# Mutating a minibinder against a tautomerase cis-CaaD-like domain-containing protein

Target sequence: MPLHQIYHPVDAYSDKDKIEIAERITKMYTSIGLPPFYVVVLFHAVPSSSFYVGGRQTNKFIRVHTQHLARAFNGDSERKRKSMEYLDVALKPYTQDRGYDWETHVTEVDRELWRENGLVPPLPGTEAEKVWVKENRAVPYSKL

Starting binder sequence: MSKKNKKLYKEAKERVKYLKEQFEIVDAKREKLADEFLDLVLDPNFTDKDYNFITDIIKILLDIMADLQSEIEYLRRLMKRLAQ

In silico complex, binder last:
Amino acid sequence: MPLHQIYHPVDAYSDKDKIEIAERITKMYTSIGLPPFYVVVLFHAVPSSSFYVGGRQTNKFIRVHTQHLARAFNGDSERKRKSMEYLDVALKPYTQDRGYDWETHVTEVDRELWRENGLVPPLPGTEAEKVWVKENRAVPYSKL
Amino acid sequence: MSKKNKKLYKEAKERVKYLKEQFEIVDAKREKLADEFLDLVLDPNFTDKDYNFITDIIKILLDIMADLQSEIEYLRRLMKRLAQ
Repeated sequence: MPLHQIYHPVDAYSDKDKIEIAERITKMYTSIGLPPFYVVVLFHAVPSSSFYVGGRQTNKFIRVHTQHLARAFNGDSERKRKSMEYLDVALKPYTQDRGYDWETHVTEVDRELWRENGLVPPLPGTEAEKVWVKENRAVPYSKL
Repeated sequence: MSKKNKKLYKEAKERVKYLKEQFEIVDAKREKLADEFLDLVLDPNFTDKDYNFITDIIKILLDIMADLQSEIEYLRRLMKRLAQ
């Protein structure tokens, strides 16, 4: 499950901005065939009294942390670079273009340590994955 | 196992091997296309039409893989029945 945690100044984003950001992030994964419900985006409004960069308070910084479970990188540096660039393109209109400094950071997670409603997520190119995409929810299936 | 059932088992086993090979080929093409998609979304000349074309092909390849897997599973169940 791709999880995007966005830490931002309390006044950075309107409700409309949040909808647009969440949709742009979700599209990154649905474009390669993942079900939309896999994508979780959380907005963390942080007051400047709790937001320090370089030892100083800030209201002009965005931090994005992604826990990545889509296509494994398998140590492929080029796939990593392109994926980071795609994430940057998706978010730039709401970060850099608005005058914020910003950081994106991706942590890869082990696919075996992932469950959706207690179910093992199906592998790509399986009938079960096709059903999960169509239903946009976790559906019980036989792995045999 | 009857002589007829031994023949059907062998034919199913050979078909499963072929379908697995096709699945791997389609999966490799899908992975390559997903990598090329990353290159293309960064290109300033990349249009919404280009996006729809590539993402539709990726989804078609996933559908083909699902169909191949479903036939493999059917044949494996048949082989299990024939071996009893």

The target is a tautomerase cis-CaaD-like domain-containing protein, and the binder is an 84-residue minibinder. At the start, binder helix 1 lies against target Arg71, Arg79, Lys82, Glu85 and Tyr86. Binder helix 2 runs from target Ser31 and Ile32 to the target loop Pro124–Thr126.

Structures and binding changes alike are computed, not measured, and reflect how a model judges each variant's interface. Each trial mutates the working design, meaning the best binder so far.

1. In binder helix 1, Asp39 forms a salt bridge with target Lys82, and Val41 rests on target Tyr86. What is the expected outcome of Asp39Glu with Val41Ala? Prediction: Binding is likely much impaired relative to the working design. Glu39 pairs with target Arg81 instead and comes near the like charge of target Glu78, while Ala41 still touches the tyrosine. Repulsion, thinner packing or both could be responsible.

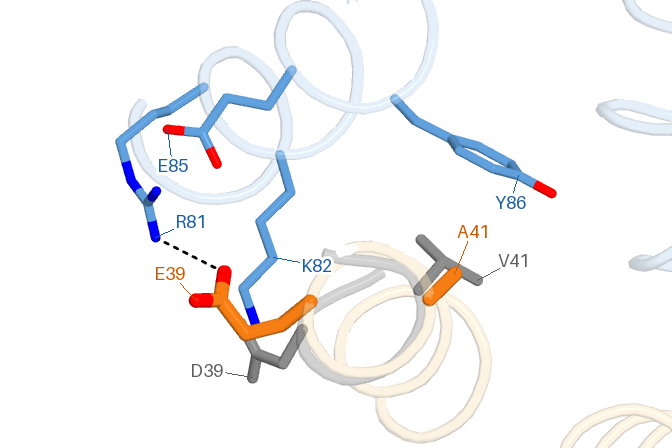
Asp39Glu and Val41Ala beside target Arg81, Lys82, Glu85 and Tyr86, with old side chains gray, new ones orange and target residues blue. Only one of the repeated predictions is pictured each time, with dashes for its possible hydrogen bonds; the text follows the consensus of the predictions, so the two can differ.

2. Binder Phe37, in helix 1, contacts target Ser31 and Tyr86. Binder Ala66, in helix 2, touches target Thr126 and shares a backbone hydrogen bond with target Gly125. Do Phe37Leu and Ala66Asp together favour or disfavour complex formation? Prediction: It is strongly disfavoured. The binder cannot be placed reliably, and this pair alone does not reveal which mutation matters.

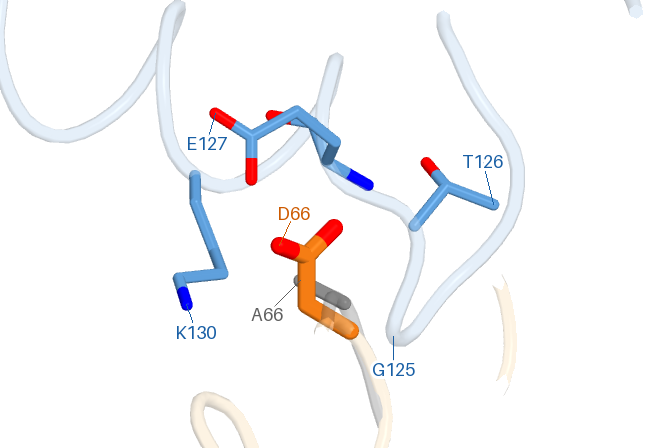
Ala66Asp beside target Gly125, Thr126, Glu127 and Lys130.

3. Binder Ala66 lies backbone to backbone with target Gly125. If we make Ala66Asp alone, do we lose affinity? Prediction: Yes, modelled affinity falls sharply, again without a dependable pose. So close an approach probably accommodates a methyl group better than a carboxylate. This mutation could account for the previous result, leaving the effect of Phe37Leu unknown.

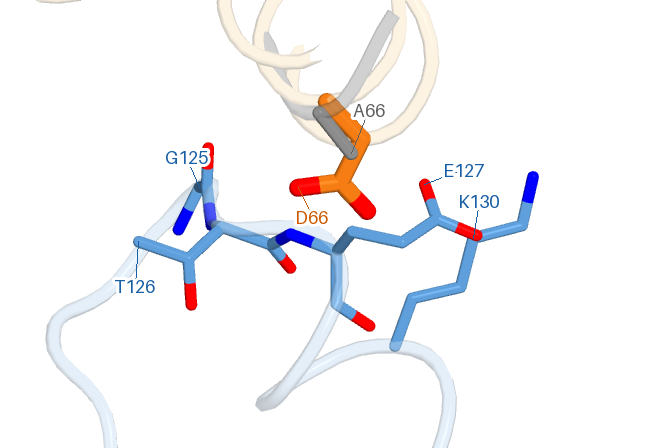
Ala66Asp, overlaid on the earlier pose, near target Gly125, Thr126, Glu127 and Lys130.

4. Binder Ala34, in helix 1, touches target Arg71. What would you anticipate from Ala34Glu? Prediction: Essentially no change, so it is not kept. Glu34 contacts target Ile32 and pairs with target Arg71, but binder Glu31 and Asp35 lose their bridges to that arginine, and Glu31 also loses target Arg79. The new salt bridge seems merely to replace existing ones.

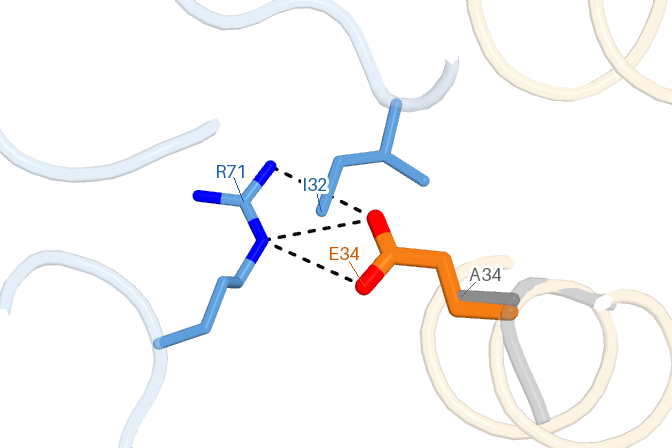
Ala34Glu beside target Ile32 and Arg71.

5. Binder Ala66 sits against target Gly125 and Thr126. Can we order Ala66Gln without worrying about losing binding? Prediction: No, binding likely drops steeply. No trustworthy arrangement of the complex emerges. Glutamine is neutral, which suggests that negative charge is not the only difficulty at this position.

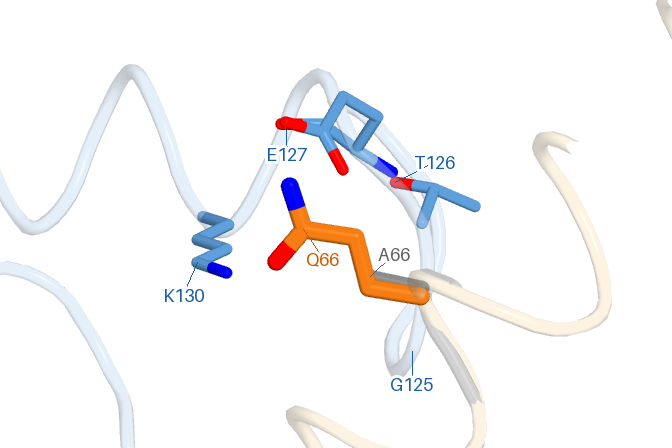
Ala66Gln, overlaid on the earlier pose, near target Gly125, Thr126, Glu127 and Lys130.

6. The ring of binder Phe37 lies against target Ser31 and Tyr86. How should Phe37Asp compare with the working design? Prediction: Binding is likely severely impaired. The pose is too uncertain to read contacts from, but aspartate plausibly removes nonpolar packing and puts a charge where it would be partly shielded from water.

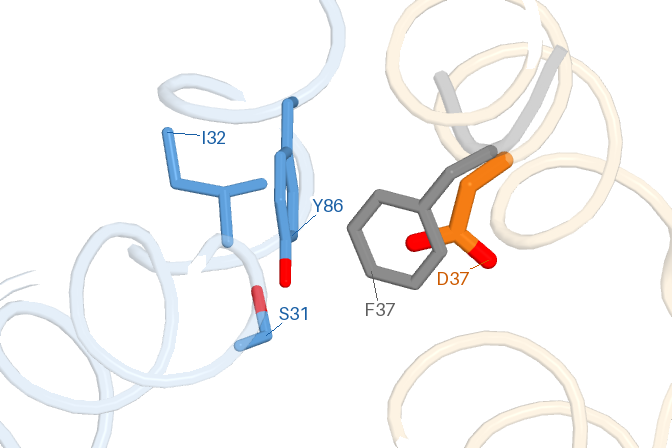
Phe37Asp beside target Ser31, Ile32 and Tyr86.

7. Binder Asp35, in helix 1, forms salt bridges with target Arg71 and Arg79. Is complex formation favoured or disfavoured by Asp35Gln? Prediction: Heavily disfavoured, with no well-defined placement of the binder. An amide can hydrogen-bond to arginine but cannot balance its charge, so this basic patch probably needs an acidic partner.

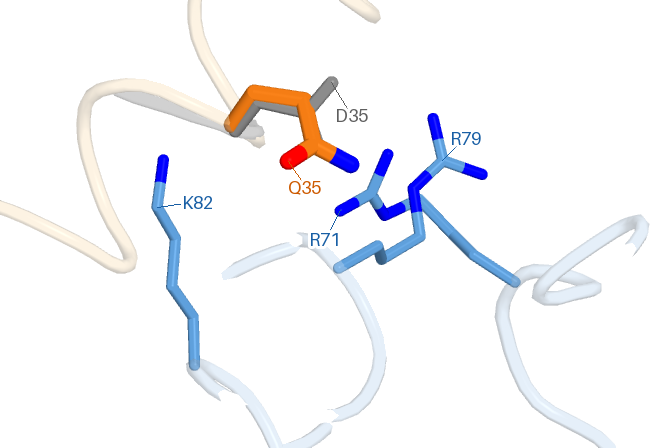
Asp35Gln, overlaid on the earlier pose, near target Arg71, Arg79 and Lys82.

8. Binder Ala34 touches target Arg71, and binder Thr55, in helix 2, touches target Ser31. If we make Ala34Ile and Thr55Ser, do we lose affinity? Prediction: No, we are expected to gain it, and both mutations enter the working design. Ile34 meets target Ile32, and Ser55 hydrogen-bonds to the backbone of target Ser31. Further hydrogen bonds join binder Tyr51 to target Tyr86 and binder Lys59 to the backbone of target Thr30, although binder Phe37 leaves Tyr86. Added packing and hydrogen bonding may both help, but neither mutation can be credited alone.

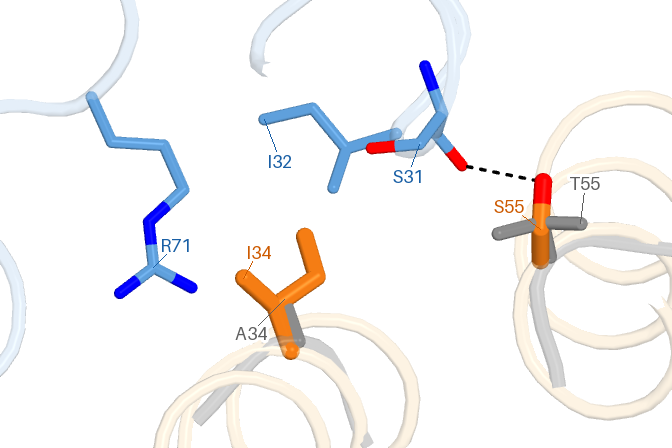
Ala34Ile and Thr55Ser beside target Ser31, Ile32 and Arg71.

9. Binder Ala66 now touches target Glu127 as well as Thr126, and retains its bond to target Gly125. What outcome would you anticipate from Ala66His? Prediction: A decline. His66 keeps the backbone bond, hydrogen-bonds to target Glu129 and contacts target Lys130. However, binder Asp63 loses its salt bridge to that lysine, and binder Leu62 leaves target Pro124. Fitting the ring in apparently costs its neighbours more than it contributes.

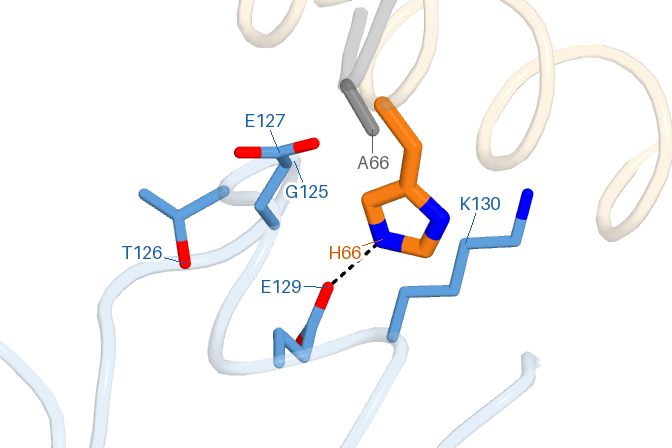
Ala66His beside target Gly125, Thr126, Glu127, Glu129 and Lys130.

10. Binder Ile58, in helix 2, makes a hydrophobic contact with target Ile32. Can we order Ile58Lys and expect to keep binding? Prediction: No, binding likely falls a long way. The model finds no convincing pose, perhaps because a flexible, charged side chain makes a poor partner for isoleucine.

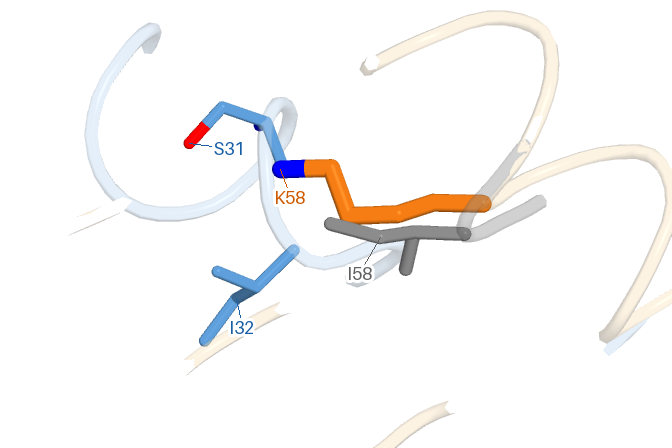
Ile58Lys beside target Ser31 and Ile32.

11. With binder Ile58 still against target Ile32, what is the expected outcome of Ile58Trp? Prediction: Binding is likely much impaired. Trp58 contacts that isoleucine and hydrogen-bonds to its backbone, and binder helix 1 gains contacts with target Arg79 and Tyr86. Meanwhile, binder Ile34 loses target Ile32, and binder Lys59 loses target Thr30 and Gly33. The bulky ring may disturb the surrounding fit, suggesting that shape matters alongside hydrophobicity.

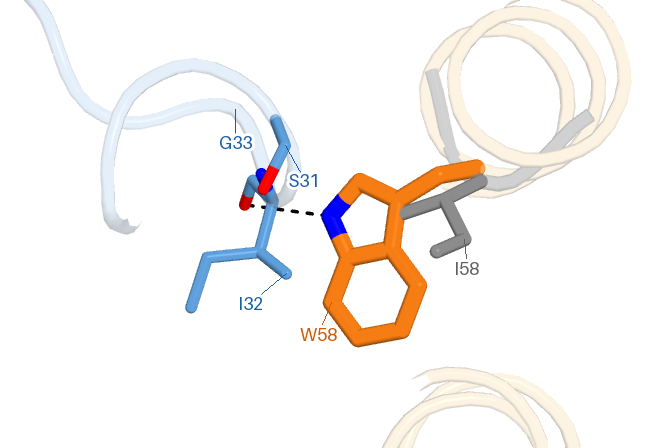
Ile58Trp beside target Ser31, Ile32 and Gly33.

12. Binder Ala66 lies along target Gly125, Thr126 and Glu127. Does Ala66Asn favour or disfavour complex formation? Prediction: It is greatly disfavoured, and the binder's position is unresolved. Alanine appears to suit this spot better than larger polar residues, although size alone cannot explain why histidine does less harm.

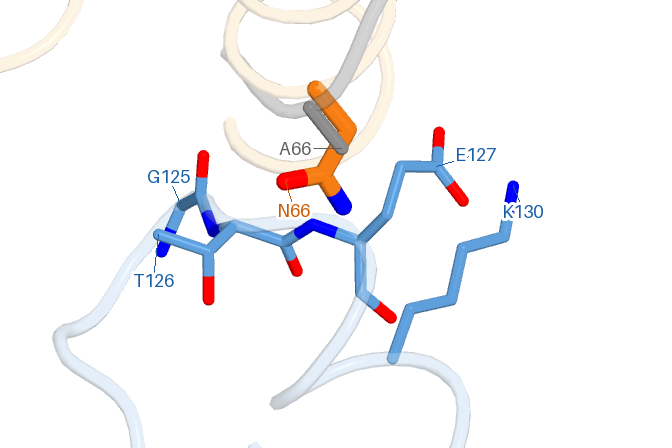
Ala66Asn, overlaid on the earlier pose, near target Gly125, Thr126, Glu127 and Lys130.

13. Binder Tyr51, in helix 2, touches target Lys27 and hydrogen-bonds to target Ser31 and Tyr86. If we make Tyr51Ile, do we lose affinity? Prediction: No, computed affinity rises, and the mutation joins the working design. Ile51 has no consistent target contact, so the gain may be indirect. Binder Phe37 regains target Tyr86, binder Ile34 shifts from target Ile32 to Arg79, and binder Glu31 adds a backbone hydrogen bond to that arginine. Removing the tyrosine may let helix 1 settle better.

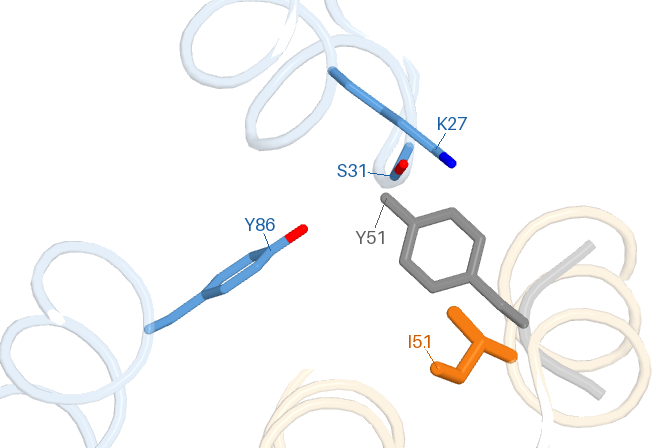
Tyr51Ile with target Lys27, Ser31 and Tyr86.

14. Binder Ser55 hydrogen-bonds to the backbone of target Ser31. What would you anticipate from Ser55His? Prediction: A decline in binding. His55 bonds to the backbones of target Thr30 and Ser31, and binder Asp48 gains a salt bridge with target Lys27. Yet binder Lys59 loses its hold on Thr30 and Ser31, so the larger residue may be competing with its neighbour for the same partners.

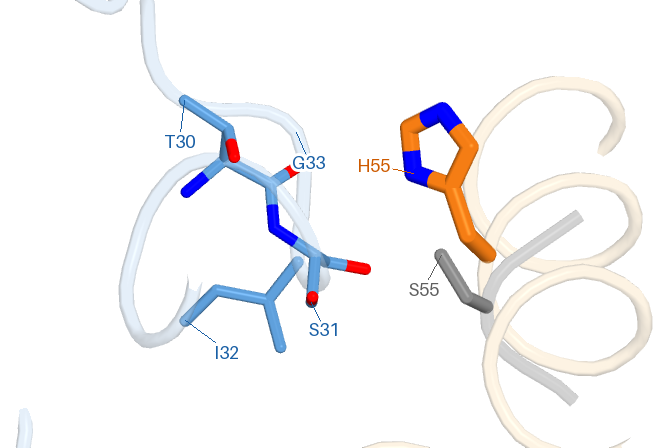
Ser55His beside target Thr30, Ser31, Ile32 and Gly33.

15. Binder Ser55 still offers its hydroxyl to the backbone of target Ser31. Can we order Ser55Lys without risking binding? Prediction: No, binding likely drops. Lys55 touches that serine without the hydrogen bond. Binder Glu31 and Ile34 trade contacts with target Arg79 for ones with Arg71, and binder Phe23 leaves target Gly125. A short hydrogen-bond donor seems to fit best here.

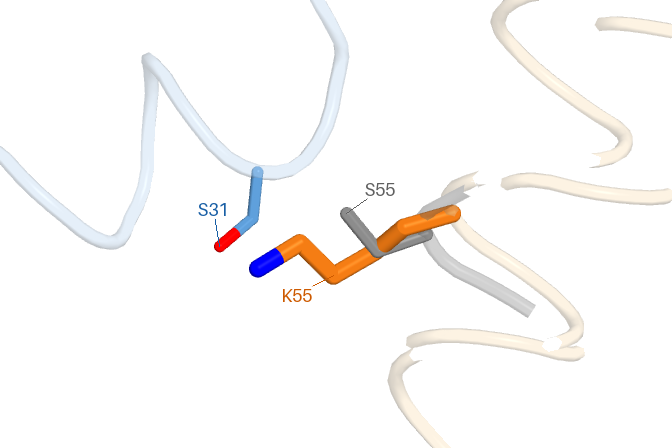
Ser55Lys beside target Ser31.

16. Binder Gln69, in helix 2, only grazes target Gly125, Thr126 and Leu144. How should Gln69Asp compare with the working design? Prediction: Binding is likely improved, and the mutation is kept. Asp69 rests on target Thr126 and hydrogen-bonds to the backbone of target Glu127. Binder Ala66 exchanges target Thr126 for Lys130, while binder Leu62 and Glu73 lose target Pro124 and Leu144, respectively. Aspartate readily accepts hydrogen bonds from backbone amides at the start of a helix, where Glu127 sits, which may explain the gain.

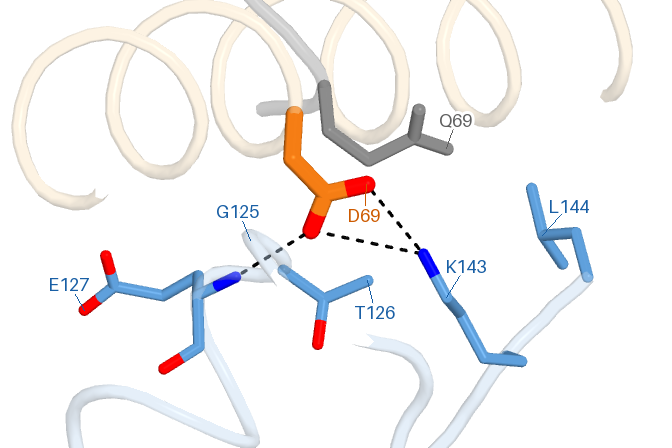
Gln69Asp with target Gly125, Thr126, Glu127, Lys143 and Leu144.

17. Binder Phe23, in helix 1, covers target Gly125, and binder Leu62, in helix 2, contacts target Gly33. Is complex formation favoured or disfavoured by Phe23Leu with Leu62His? Prediction: Strongly disfavoured. His62 still touches its glycine, but Leu23 makes no lasting contact. Binder Ile34 loses target Arg79, and binder Lys59 loses target Thr30 and Gly33. Shorter reach at 23, added polarity at 62 or both could be the cause.

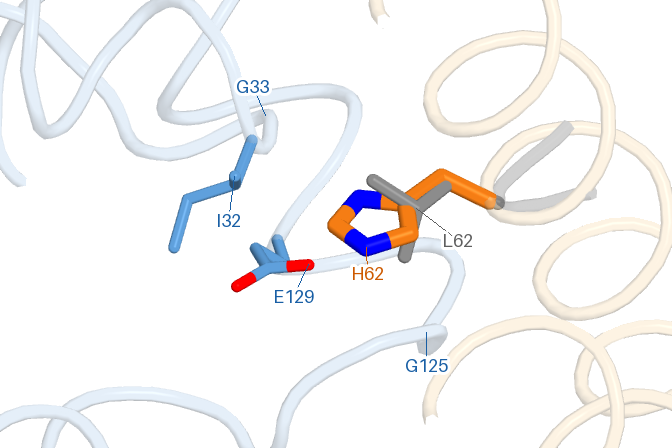
Leu62His with target Ile32, Gly33, Gly125 and Glu129.

18. Binder Glu73, in helix 2, just brushes target Lys143 and Leu144. If we make Glu73Asp, do we lose affinity? Prediction: No, affinity is expected to hold, and the working design stays as it is. Asp73 only skims the leucine. Shortening so peripheral an acid probably changes little.

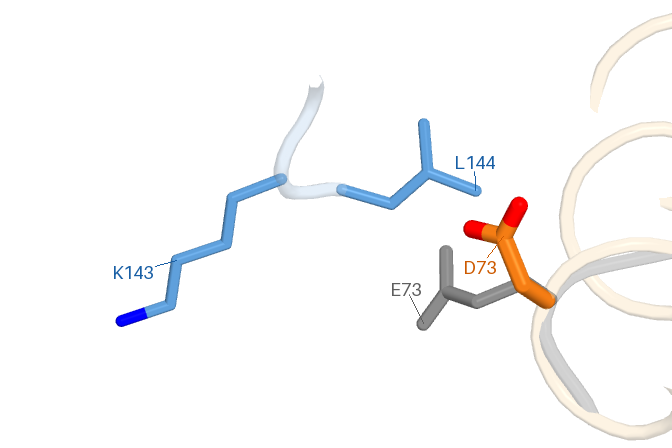
Glu73Asp near target Lys143 and Leu144.

19. Binder Leu42, in helix 1, nestles against target Lys82, Glu85 and Tyr86. What would you anticipate from Leu42Val? Prediction: Essentially no change, so leucine stays. Val42 exchanges target Lys82 for Val89 and keeps the other two contacts, while binder Asp39 gains packing against the lysine. Either branched hydrophobic residue seems adequate.

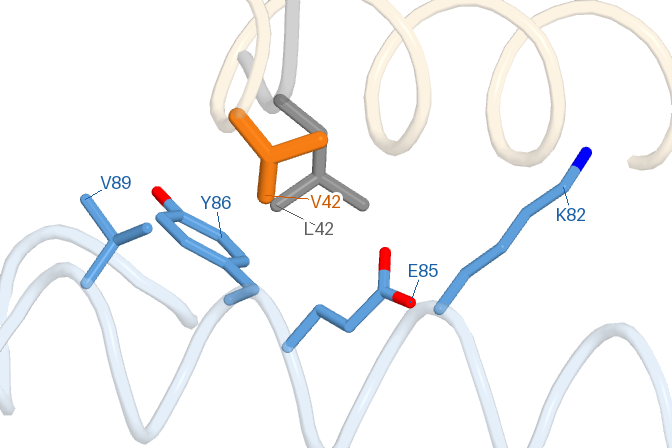
Leu42Val beside target Lys82, Glu85, Tyr86 and Val89.

The best design overall carries Ala34Ile, Tyr51Ile, Thr55Ser and Gln69Asp. It is predicted to bind far better than the starting design, and its interface is modelled with confidence.

Final binder sequence: MSKKNKKLYKEAKERVKYLKEQFEIVDAKREKLIDEFLDLVLDPNFTDKDINFISDIIKILLDIMADLDSEIEYLRRLMKRLAQ

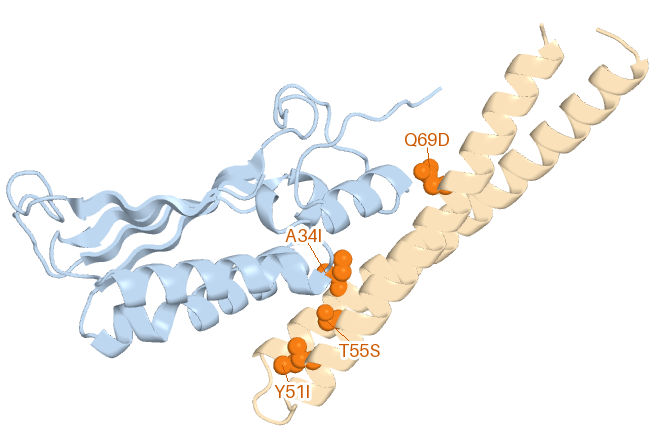
The whole final complex, with the target pale blue, the binder pale orange and the side chains that differ from the start as orange spheres.

On binder helix 1, the predictions favour acids facing the target's basic residues: Glu31 and Asp35 opposite target Arg79, and Asp39 opposite target Lys82. Only at 35 is removing the charge tested directly. They also favour hydrophobic binder residues at 37, 38, 41 and 42 around target Tyr86, with leucine or valine serving at 42. Binder Phe23 and Ile34 add packing, though neither is tested alone.

On binder helix 2, they favour side chains that fit closely against the target's backbone. That means a small serine at 55 beside target Ser31, lysine at 59 reaching target Thr30, alanine at 66 against target Gly125, and aspartate at 69 bonding to target Glu127. Binder position 58 suits a moderately sized hydrophobic residue against target Ile32, and at binder position 51 isoleucine is preferred to tyrosine despite giving up direct contacts.

The predictions argue against neutralizing binder Asp35, putting an acid at 37, adding charge or bulk at 58, and enlarging 55 or 66. A new contact appears to be worth having only when it outweighs those it displaces.